The target is a histidine triad (HIT) protein from Alteromonadales.

Target sequence: MTVVEQIVRREVDAVILYETDNVIAFLDHDPINLGHALICPKKPYHDFIDVPEDVMAEILLVARAIYRKIVKKYSSEGVSLLQNNGSFNELKHFHLHIFPRFNNDGFRWVSAEMGLQSMVKLQAEAIGLGDDGFV

Starting minibinder sequence: GREELKEIVKEFIREIMPDLPEDLLEIFVEFLDEDDLDYFRQLYDYYKNNPSESTREMARRLILFFFEEAAEENEEFRKLYEEYLQ

Predicted starting complex, target first:
């Protein structure tokens, strides 16, 4: 049983923002920035590709509503969305992060120093990712 | 325009919440900016193209999500909304 399922059952406390039969949204208790929310299916779908299209549509419509409330409440400079899959999904349950962003808030991409890639290298990388109509 | 968009949004909310008093609906729609009106138009388009009990529940909960904000920011709306909830 995942922590999201425990929240749905009221076995774990959370500040719930939105709830239907299929979706629940609540505040992250360890936020990147205040107002950080998690939008989840109630069923324990693990990865992005596992979530049924109708459930995903609701999640995204809820995200757009929360986006507006975040910008208004926090006067934020922006909003970031993030979703981890595979072994990086520590909850083992799909959860879409949504949180306000501010100048100099310290949240940024950190990379493995791959550097800029030439067009030739990018074209080679696309093999097997696209429709292979690229020449 | 904006006035046509308001009429579309009222039509949507009347369909989802047919017992809502008209004066409450009118105040709510005037509270919404153009971006919010367009959000509700898009939600209505989704509802019309995907009719189901779960889509109706989603629409209702999203409307109520915005009603809570309206109640915080508009005292006339809040008083009527509290009466409606009783």
């Amino acid at each position: 049983m995942t922590v999201v399922e425990q929240i749905v059952r009221r076995e774990v406390d959370a500040v719930i923002l939105y709830e239907t039969d299929n979706v629940i949204a609540f505040l992250d208790h360890d936020p990147i920035n205040l107002g950080h929310a998690l939008i989840c299916p109630k069923k324990p779908y693990h990865d992005f590709i596992d979530v049924p299209e109708d459930v995903m549509a609701e999640i995204l419509l809820v995200a757009r509503a929360i986006y507006r409330k975040i910008v208004k409440k926090y006067s934020s400079e922006g909003v970031s969305l993030l979703q981890n899959n595979g072994s990086f999904n520590e909850l083992k349950h799909f959860h879409l992060h949504i949180f306000p962003r501010f100048n100099n808030d310290g949240f940024r991409w950190v990379s493995a120093e791959m550097g800029l890639q030439s067009m030739v290298k990018l074209q080679a990388e696309a093999i097997g990712l696209g429709d292979d109509g690229f020449v | 325009g904006r006035e046509e968009l308001k009429e579309i949004v009222k039509e949507f909310i009347r369909e989802i919440m047919p017992d809502l008093p008209e004066d409450l609906l009118e105040i709510f729609v005037e509270f919404l900016d153009e971006d919010d009106l367009d959000y509700f138009r898009q939600l209505y388009d989704y509802y019309k193209n995907n009719p189901s009990e779960s889509t109706r529940e989603m629409a209702r909960r999203l409307i109520l999500f915005f009603f809570e904000e309206a109640a915080e920011e508009n005292e006339e709306f809040r008083k009527l909304y509290e009466e409606y909830l009783q």

All structures and binding outcomes described here are computed predictions, and none has been measured.

In the first round, Asp33Tyr, Glu57Gln and Arg61Leu are engineered into the binder together, and the target is predicted to find it a far looser partner. In the starting design, binder Arg61, on helix 4, rests against target Tyr18 and Thr20. Binder Glu57 lies against target Thr20 and Asp21, hydrogen bonding to the backbone of the latter despite their like charges, and the binder's loop residue Asp33 only grazes target Arg68. The variant cannot be placed reliably on the target, so its contacts are unknown and no single mutation can be blamed. The starting design remains the parent sequence.

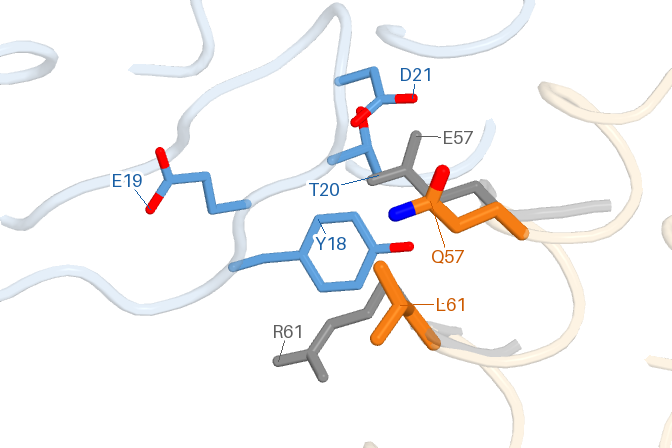
Binder mutations Arg61Leu and Glu57Gln, with old side chains in gray, new ones in orange, and target Tyr18, Glu19, Thr20 and Asp21 in blue. The close-ups each come from a single predicted structure, whose polar contacts are dashed; a bond that most other predictions lack is treated as absent in the text.

Next to the parent sequence, the Leu25Ala and Gln42Glu variant of the second round is predicted to bind better. Binder Gln42, on helix 3, hydrogen bonds to target Arg64, and glutamate, nearly identical in shape but negatively charged, turns that bond into a salt bridge. This is a plausible source of the gain, since binder position 25, on helix 2, has no lasting contact with the target as either residue, although the two mutations are not tested apart. Both are carried forward.

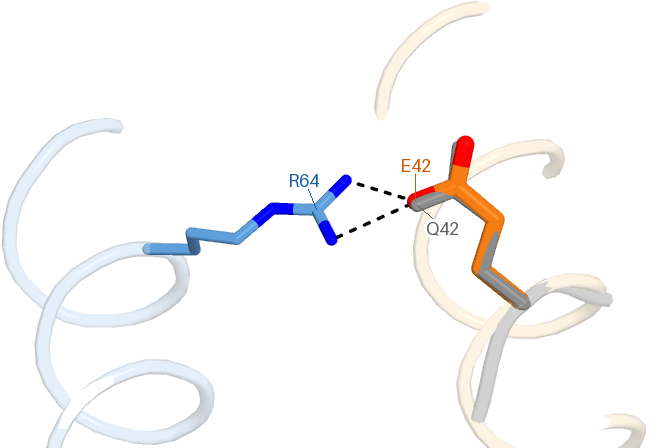
Binder mutation Gln42Glu beside target Arg64.

In the third round, Tyr46Ile is expected to weaken binding greatly. Binder Tyr46, on helix 3, covers Ala57 and Leu61 of a target helix, whereas isoleucine reaches only the leucine. Elsewhere, binder Tyr39 gains contact with target Arg68, but binder Ser54 loses a hydrogen bond to target Asn22, and binder Glu57 loses its hold on target Thr20 and the Asp21 backbone. Hydrophobicity alone therefore seems insufficient at this position, where the reach of the ring may help seat the whole binder. Tyrosine is retained.

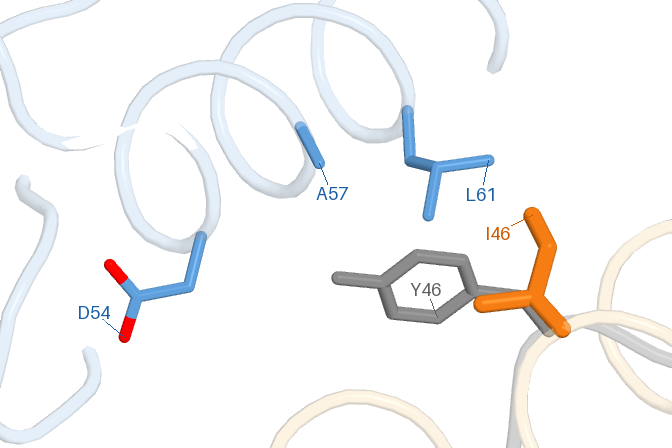
Binder mutation Tyr46Ile with target Asp54, Ala57 and Leu61.

The fourth round introduces Glu69Asp, which, relative to the parent sequence, is predicted to bind better. Binder Glu69, on helix 4, forms salt bridges with target Lys69 and Lys72, while aspartate keeps only the one to Lys69. The contacts alone do not explain the gain. One possibility is that the shorter side chain gives up less freedom of movement when it pairs with a lysine. The mutation joins the parent sequence.

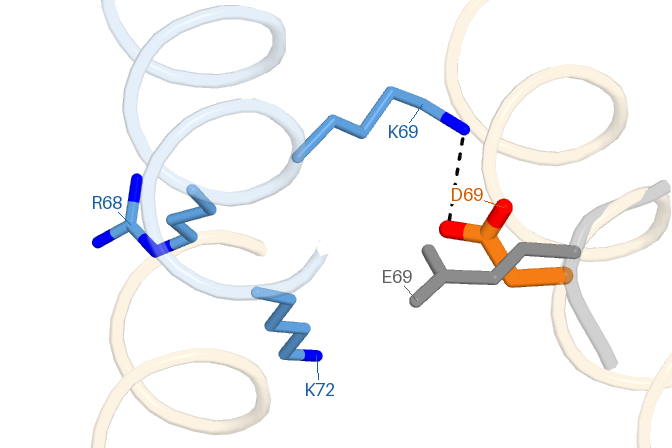
Binder mutation Glu69Asp with target Arg68, Lys69 and Lys72.

In the fifth round, the binder bearing Asp38Glu and Glu68Lys is modelled as engaging the target less tightly than the parent sequence does. Neither binder position, on helices 3 and 4 respectively, holds a stable contact before or after, and a new contact between binder Leu43 and target Leu61 offers no obvious reason for the loss. The charge reversal might be unfavorable in a binder that faces target Arg68, Lys69 and Lys72, but this is conjecture. Neither mutation is kept.

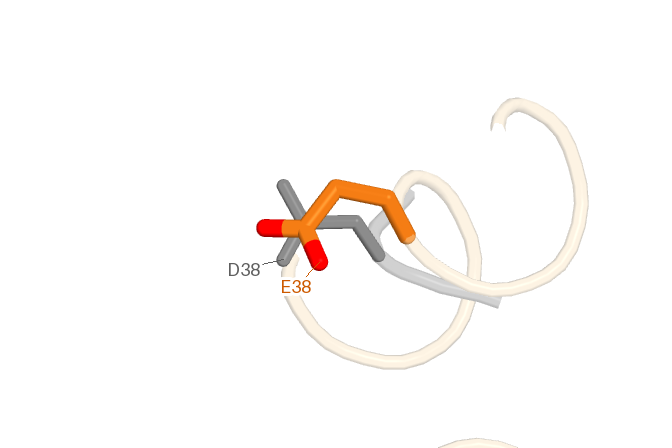
Binder mutation Asp38Glu, with no target residue near enough to be drawn.

If Glu57Lys, Arg61Gly and Glu83Ala are built into the binder, as in the sixth round, the target is predicted to find it a looser partner. Binder Lys57 trades the glutamate's packing and backbone hydrogen bond for a salt bridge with target Asp21, replacing repulsion with attraction. Binder Gly61, however, scarcely reaches target Tyr18 and Thr20, and binder position 83, on helix 5, stays out of contact. Losing the arginine's packing, together with glycine's tendency to destabilize helices, may outweigh the new charge pair. The parent sequence stands.

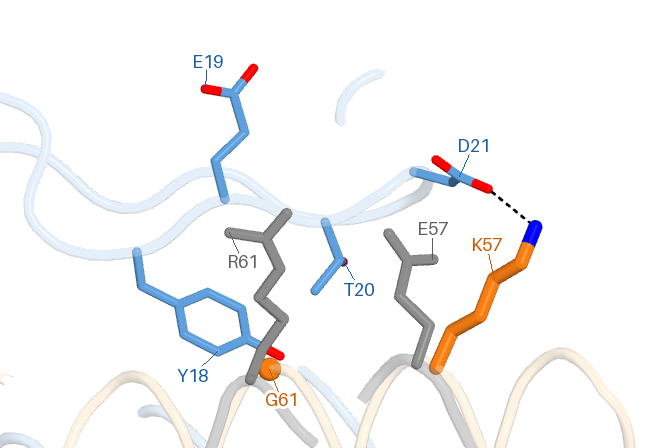
Binder mutations Glu57Lys and Arg61Gly opposite target Tyr18, Glu19, Thr20 and Asp21.

Compared with the parent sequence, the Tyr39Met and Phe66Met variant of the seventh round is computed to bind far worse. Binder Tyr39, on helix 3, hydrogen bonds to the backbone of target Leu61 and lies against target Arg64 and Ala65, while binder Phe66 meets the same alanine from helix 4. No dependable bound arrangement emerges for the variant. Flexible methionines presumably substitute poorly for flat rings over so small a residue, and they offer no hydroxyl, but the share of each mutation is unknown. Both are discarded.

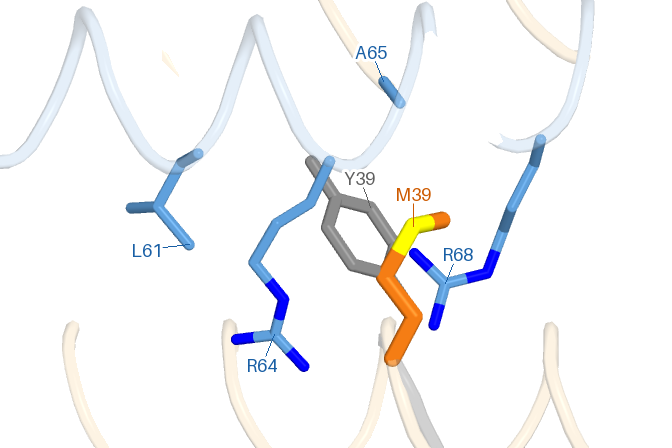
Binder mutation Tyr39Met, with the variant superimposed on the earlier design's pose, near target Leu61, Arg64, Ala65 and Arg68.

In the eighth round, Phe12Leu and Glu57Lys are expected to leave binding about as it is. Binder position 12, on helix 1, makes no persistent contact in either form. Binder Lys57 again pairs with target Asp21 at the expense of the glutamate's packing and hydrogen bond, apparently an even exchange. This suggests that the loss in the sixth round comes from the other mutations there, most plausibly Arg61Gly. The parent sequence is unchanged.

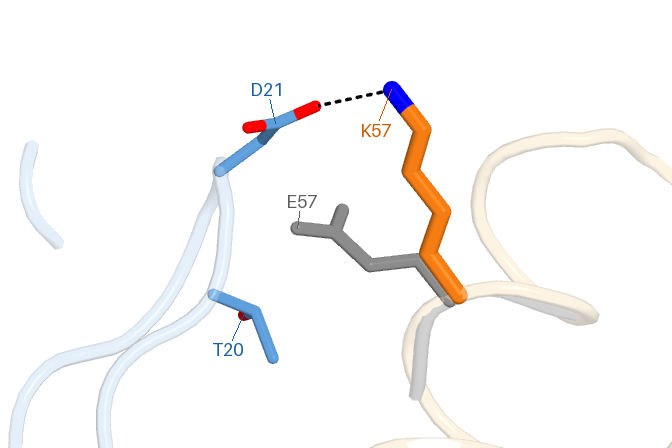
Binder mutation Glu57Lys beside target Thr20 and Asp21.

The ninth round combines Arg61His, Phe65Tyr and Asp69Ser, and relative to the parent sequence the variant is predicted to bind worse. Binder His61 still rests on target Tyr18 and Thr20. Binder Tyr65, like the phenylalanine, sits among target Leu17, Ala65, Ile66 and Lys69 and keeps a backbone hydrogen bond with that lysine, and binder Leu43 gains contact with target Leu61. Binder Ser69, meanwhile, reduces the salt bridge with target Lys69 to a hydrogen bond. The lost charge pair is one likely cost, and a hydroxyl in a largely nonpolar site may be another. None of these mutations is adopted.

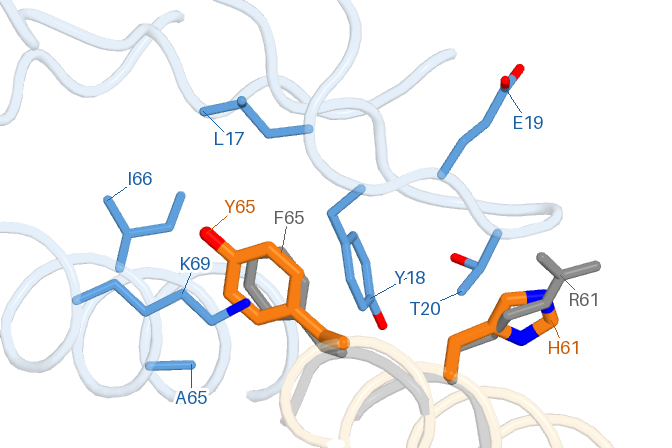
Binder mutations Phe65Tyr and Arg61His among target residues including Leu17, Tyr18, Thr20, Ala65, Ile66 and Lys69.

In the tenth round, the binder bearing Asp35Gln, Tyr46Asp and Glu57Lys is modelled as engaging the target far less tightly than the parent sequence does. Binder position 35, on helix 3, only brushes target Arg68 as either residue. Binder Asp46 gives up the tyrosine's contacts with target Ala57 and Leu61, and binder Lys57 now hardly reaches target Asp21. Binder Ser54 and Leu62 also part from target Asn22 and Val62, respectively. A short, charged side chain is ill suited to a nonpolar patch, so Tyr46Asp is the likeliest cause, in keeping with the third round. The variant is dropped.

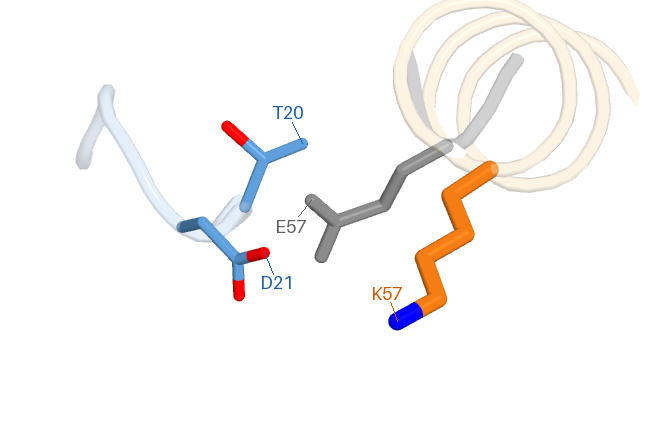
Binder mutation Glu57Lys with target Thr20 and Asp21.

When Asp35Ile and Asp36Trp are engineered into helix 3 in the eleventh round, the target is predicted to find the binder a far looser partner. Binder Asp36 forms salt bridges with target Arg68 and Lys72. Tryptophan lies against both residues, and binder Ile35 adds contact with the arginine, but neither can offset a positive charge. Added bulk thus seems a poor replacement for charge pairing on this basic patch, and both aspartates stay.

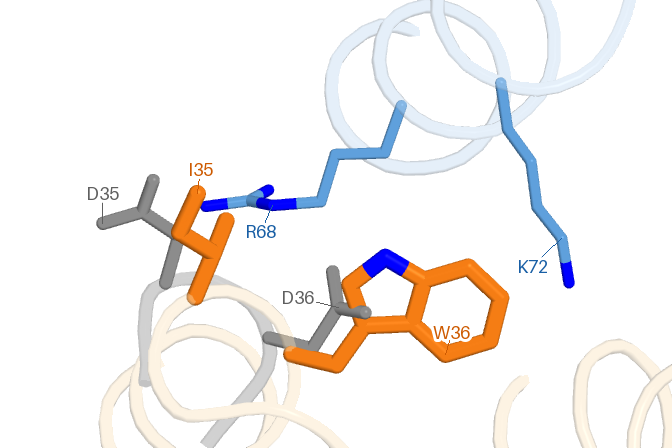
Binder mutations Asp36Trp and Asp35Ile facing target Arg68 and Lys72.

Next to the parent sequence, the Lys10Leu variant of the twelfth round is computed to bind about equally well. Binder position 10 lies on helix 1 and has no sustained contact with the target as lysine or leucine, which fits the neutral result. The mutation is not carried forward.

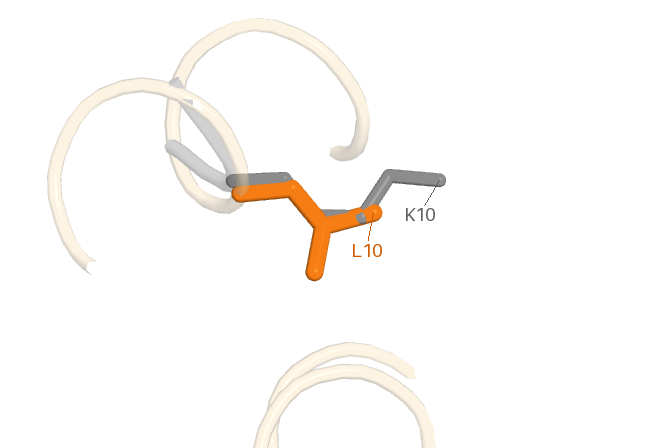
Binder mutation Lys10Leu, with no target residue close enough to appear.

In the thirteenth round, Asp35Met and Tyr46Asn are expected to weaken binding greatly. Binder Met35 gains packing and a backbone hydrogen bond with target Arg68, but binder Asn46 leaves target Ala57 and only skims target Leu61. Binder Glu57 and Leu62 also lose their packing against target Asp21 and Val62, respectively. Nonpolar, charged and neutral polar replacements of binder Tyr46 have now all accompanied large predicted losses, which points to a need for its size or aromatic surface. Neither mutation is retained.

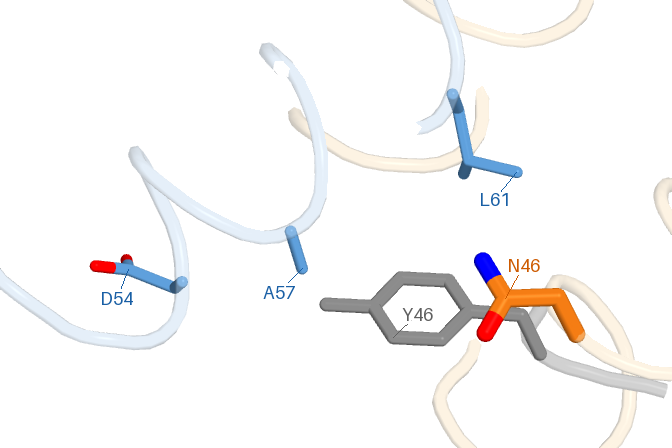
Binder mutation Tyr46Asn with target Asp54, Ala57 and Leu61.

The fourteenth round pairs Glu57Val with Leu62Met, and relative to the parent sequence the variant is predicted to bind far worse. Binder Val57 makes no lasting contact, abandoning the target's loop residues Thr20 and Asp21. Binder Met62, on helix 4, keeps the leucine's contacts with target Tyr18 and Val62 and extends to target Leu61 and Ala65, while binder Leu43 also reaches target Leu61. The loss may reflect release of the loop, valine's low helix propensity or a poorer fit of methionine despite its wider contact. Both mutations are set aside.

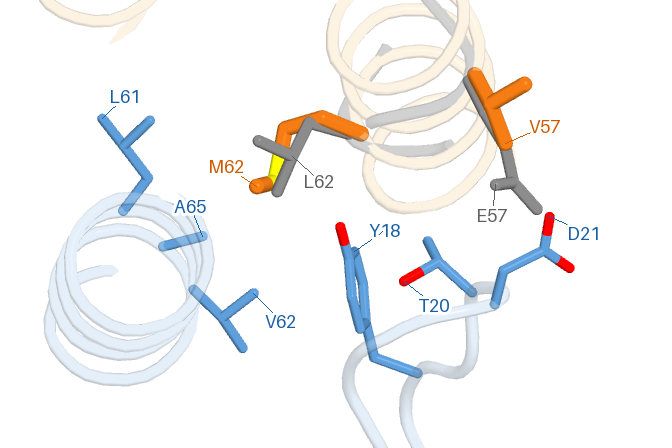
Binder mutations Leu62Met and Glu57Val with target Tyr18, Thr20, Asp21, Leu61, Val62 and Ala65.

In the fifteenth round, the binder bearing Asp35Ser is modelled as engaging the target about as tightly as the parent sequence does. Where binder Asp35 merely grazes target Arg68, serine forms hydrogen bonds with it, including one through the backbone. Such bonds compete with water and may do no more than compensate for removing a negative charge near the arginine. The parent sequence stays as it is.

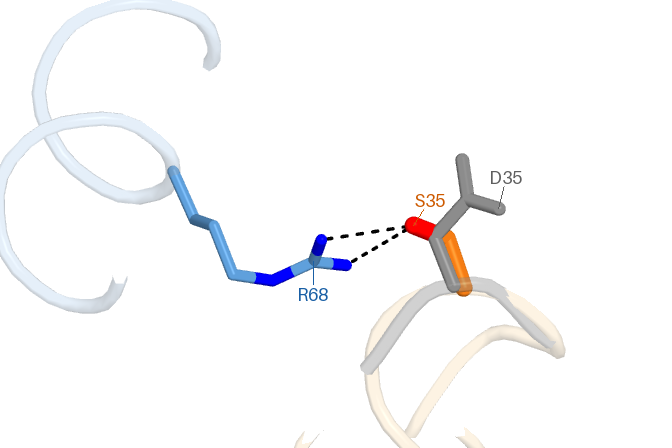
Binder mutation Asp35Ser beside target Arg68.

With Leu24Ala, Asp35Ser and Glu57Lys engineered into the binder in the sixteenth round, the target is predicted to find it a tighter partner. Binder Ser35 again hydrogen bonds to target Arg68, and binder Lys57 replaces the like-charge contact at target Asp21 with a salt bridge. Binder Tyr39 gains packing against target Leu61, while binder Asp36 loses its salt bridge to target Arg68. Binder position 24, on helix 2, has no stable contact in either form. Because Asp35Ser is neutral alone and Glu57Lys is neutral alongside Phe12Leu, the gain may come from their combination or from an indirect effect of Leu24Ala. All three are kept.

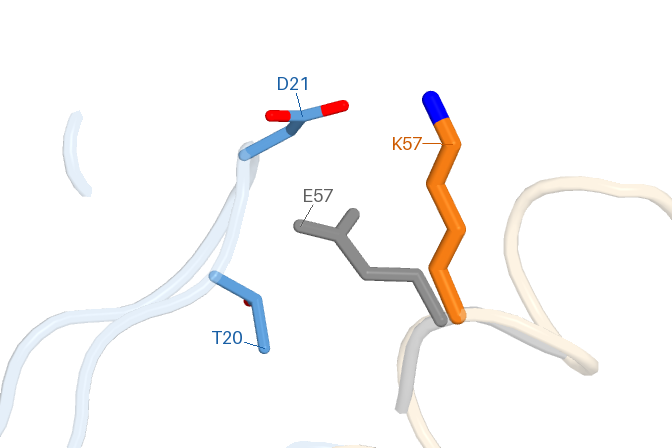
Binder mutation Glu57Lys opposite target Thr20 and Asp21.

The best design overall thus carries Leu24Ala, Leu25Ala, Asp35Ser, Gln42Glu, Glu57Lys and Glu69Asp. It is predicted to bind far better than the starting design, and its interface is modelled with confidence.

Final sequence: GREELKEIVKEFIREIMPDLPEDAAEIFVEFLDESDLDYFRELYDYYKNNPSESTRKMARRLILFFFEDAAEENEEFRKLYEEYLQ

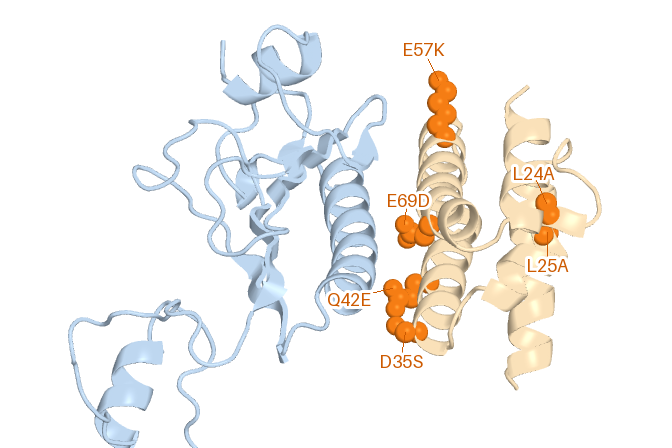
The whole final complex, with the target in pale blue, the binder in pale orange and the side chains that differ from the start as orange spheres.

Against this target, the predictions favor an aromatic and aliphatic center presented by binder helices 3 and 4. The clearest requirement is a large ring at binder position 46, where tyrosine covers target Ala57 and Leu61. Binder Tyr39 and Phe66 over target Ala65, binder Phe65 against target Leu17 and Ile66, binder Leu62 on target Val62, and the long side chain of binder Arg61 across target Tyr18 and Thr20 also appear worth preserving, although that evidence comes from combined mutations.

Around this center, the predictions favor complementary charge: acidic residues at binder positions 42, 69 and 36 for target Arg64, Lys69 and Lys72, respectively, with aspartate preferred to glutamate at binder position 69. Binder Ser35 and Lys57 suit target Arg68 and Asp21, but accompany a gain only when combined with each other and Leu24Ala. The changes to avoid, on these predictions, are replacing the interface rings with smaller or more flexible side chains, shortening binder Arg61, and exchanging the charged contacts of the rim for hydrophobic ones.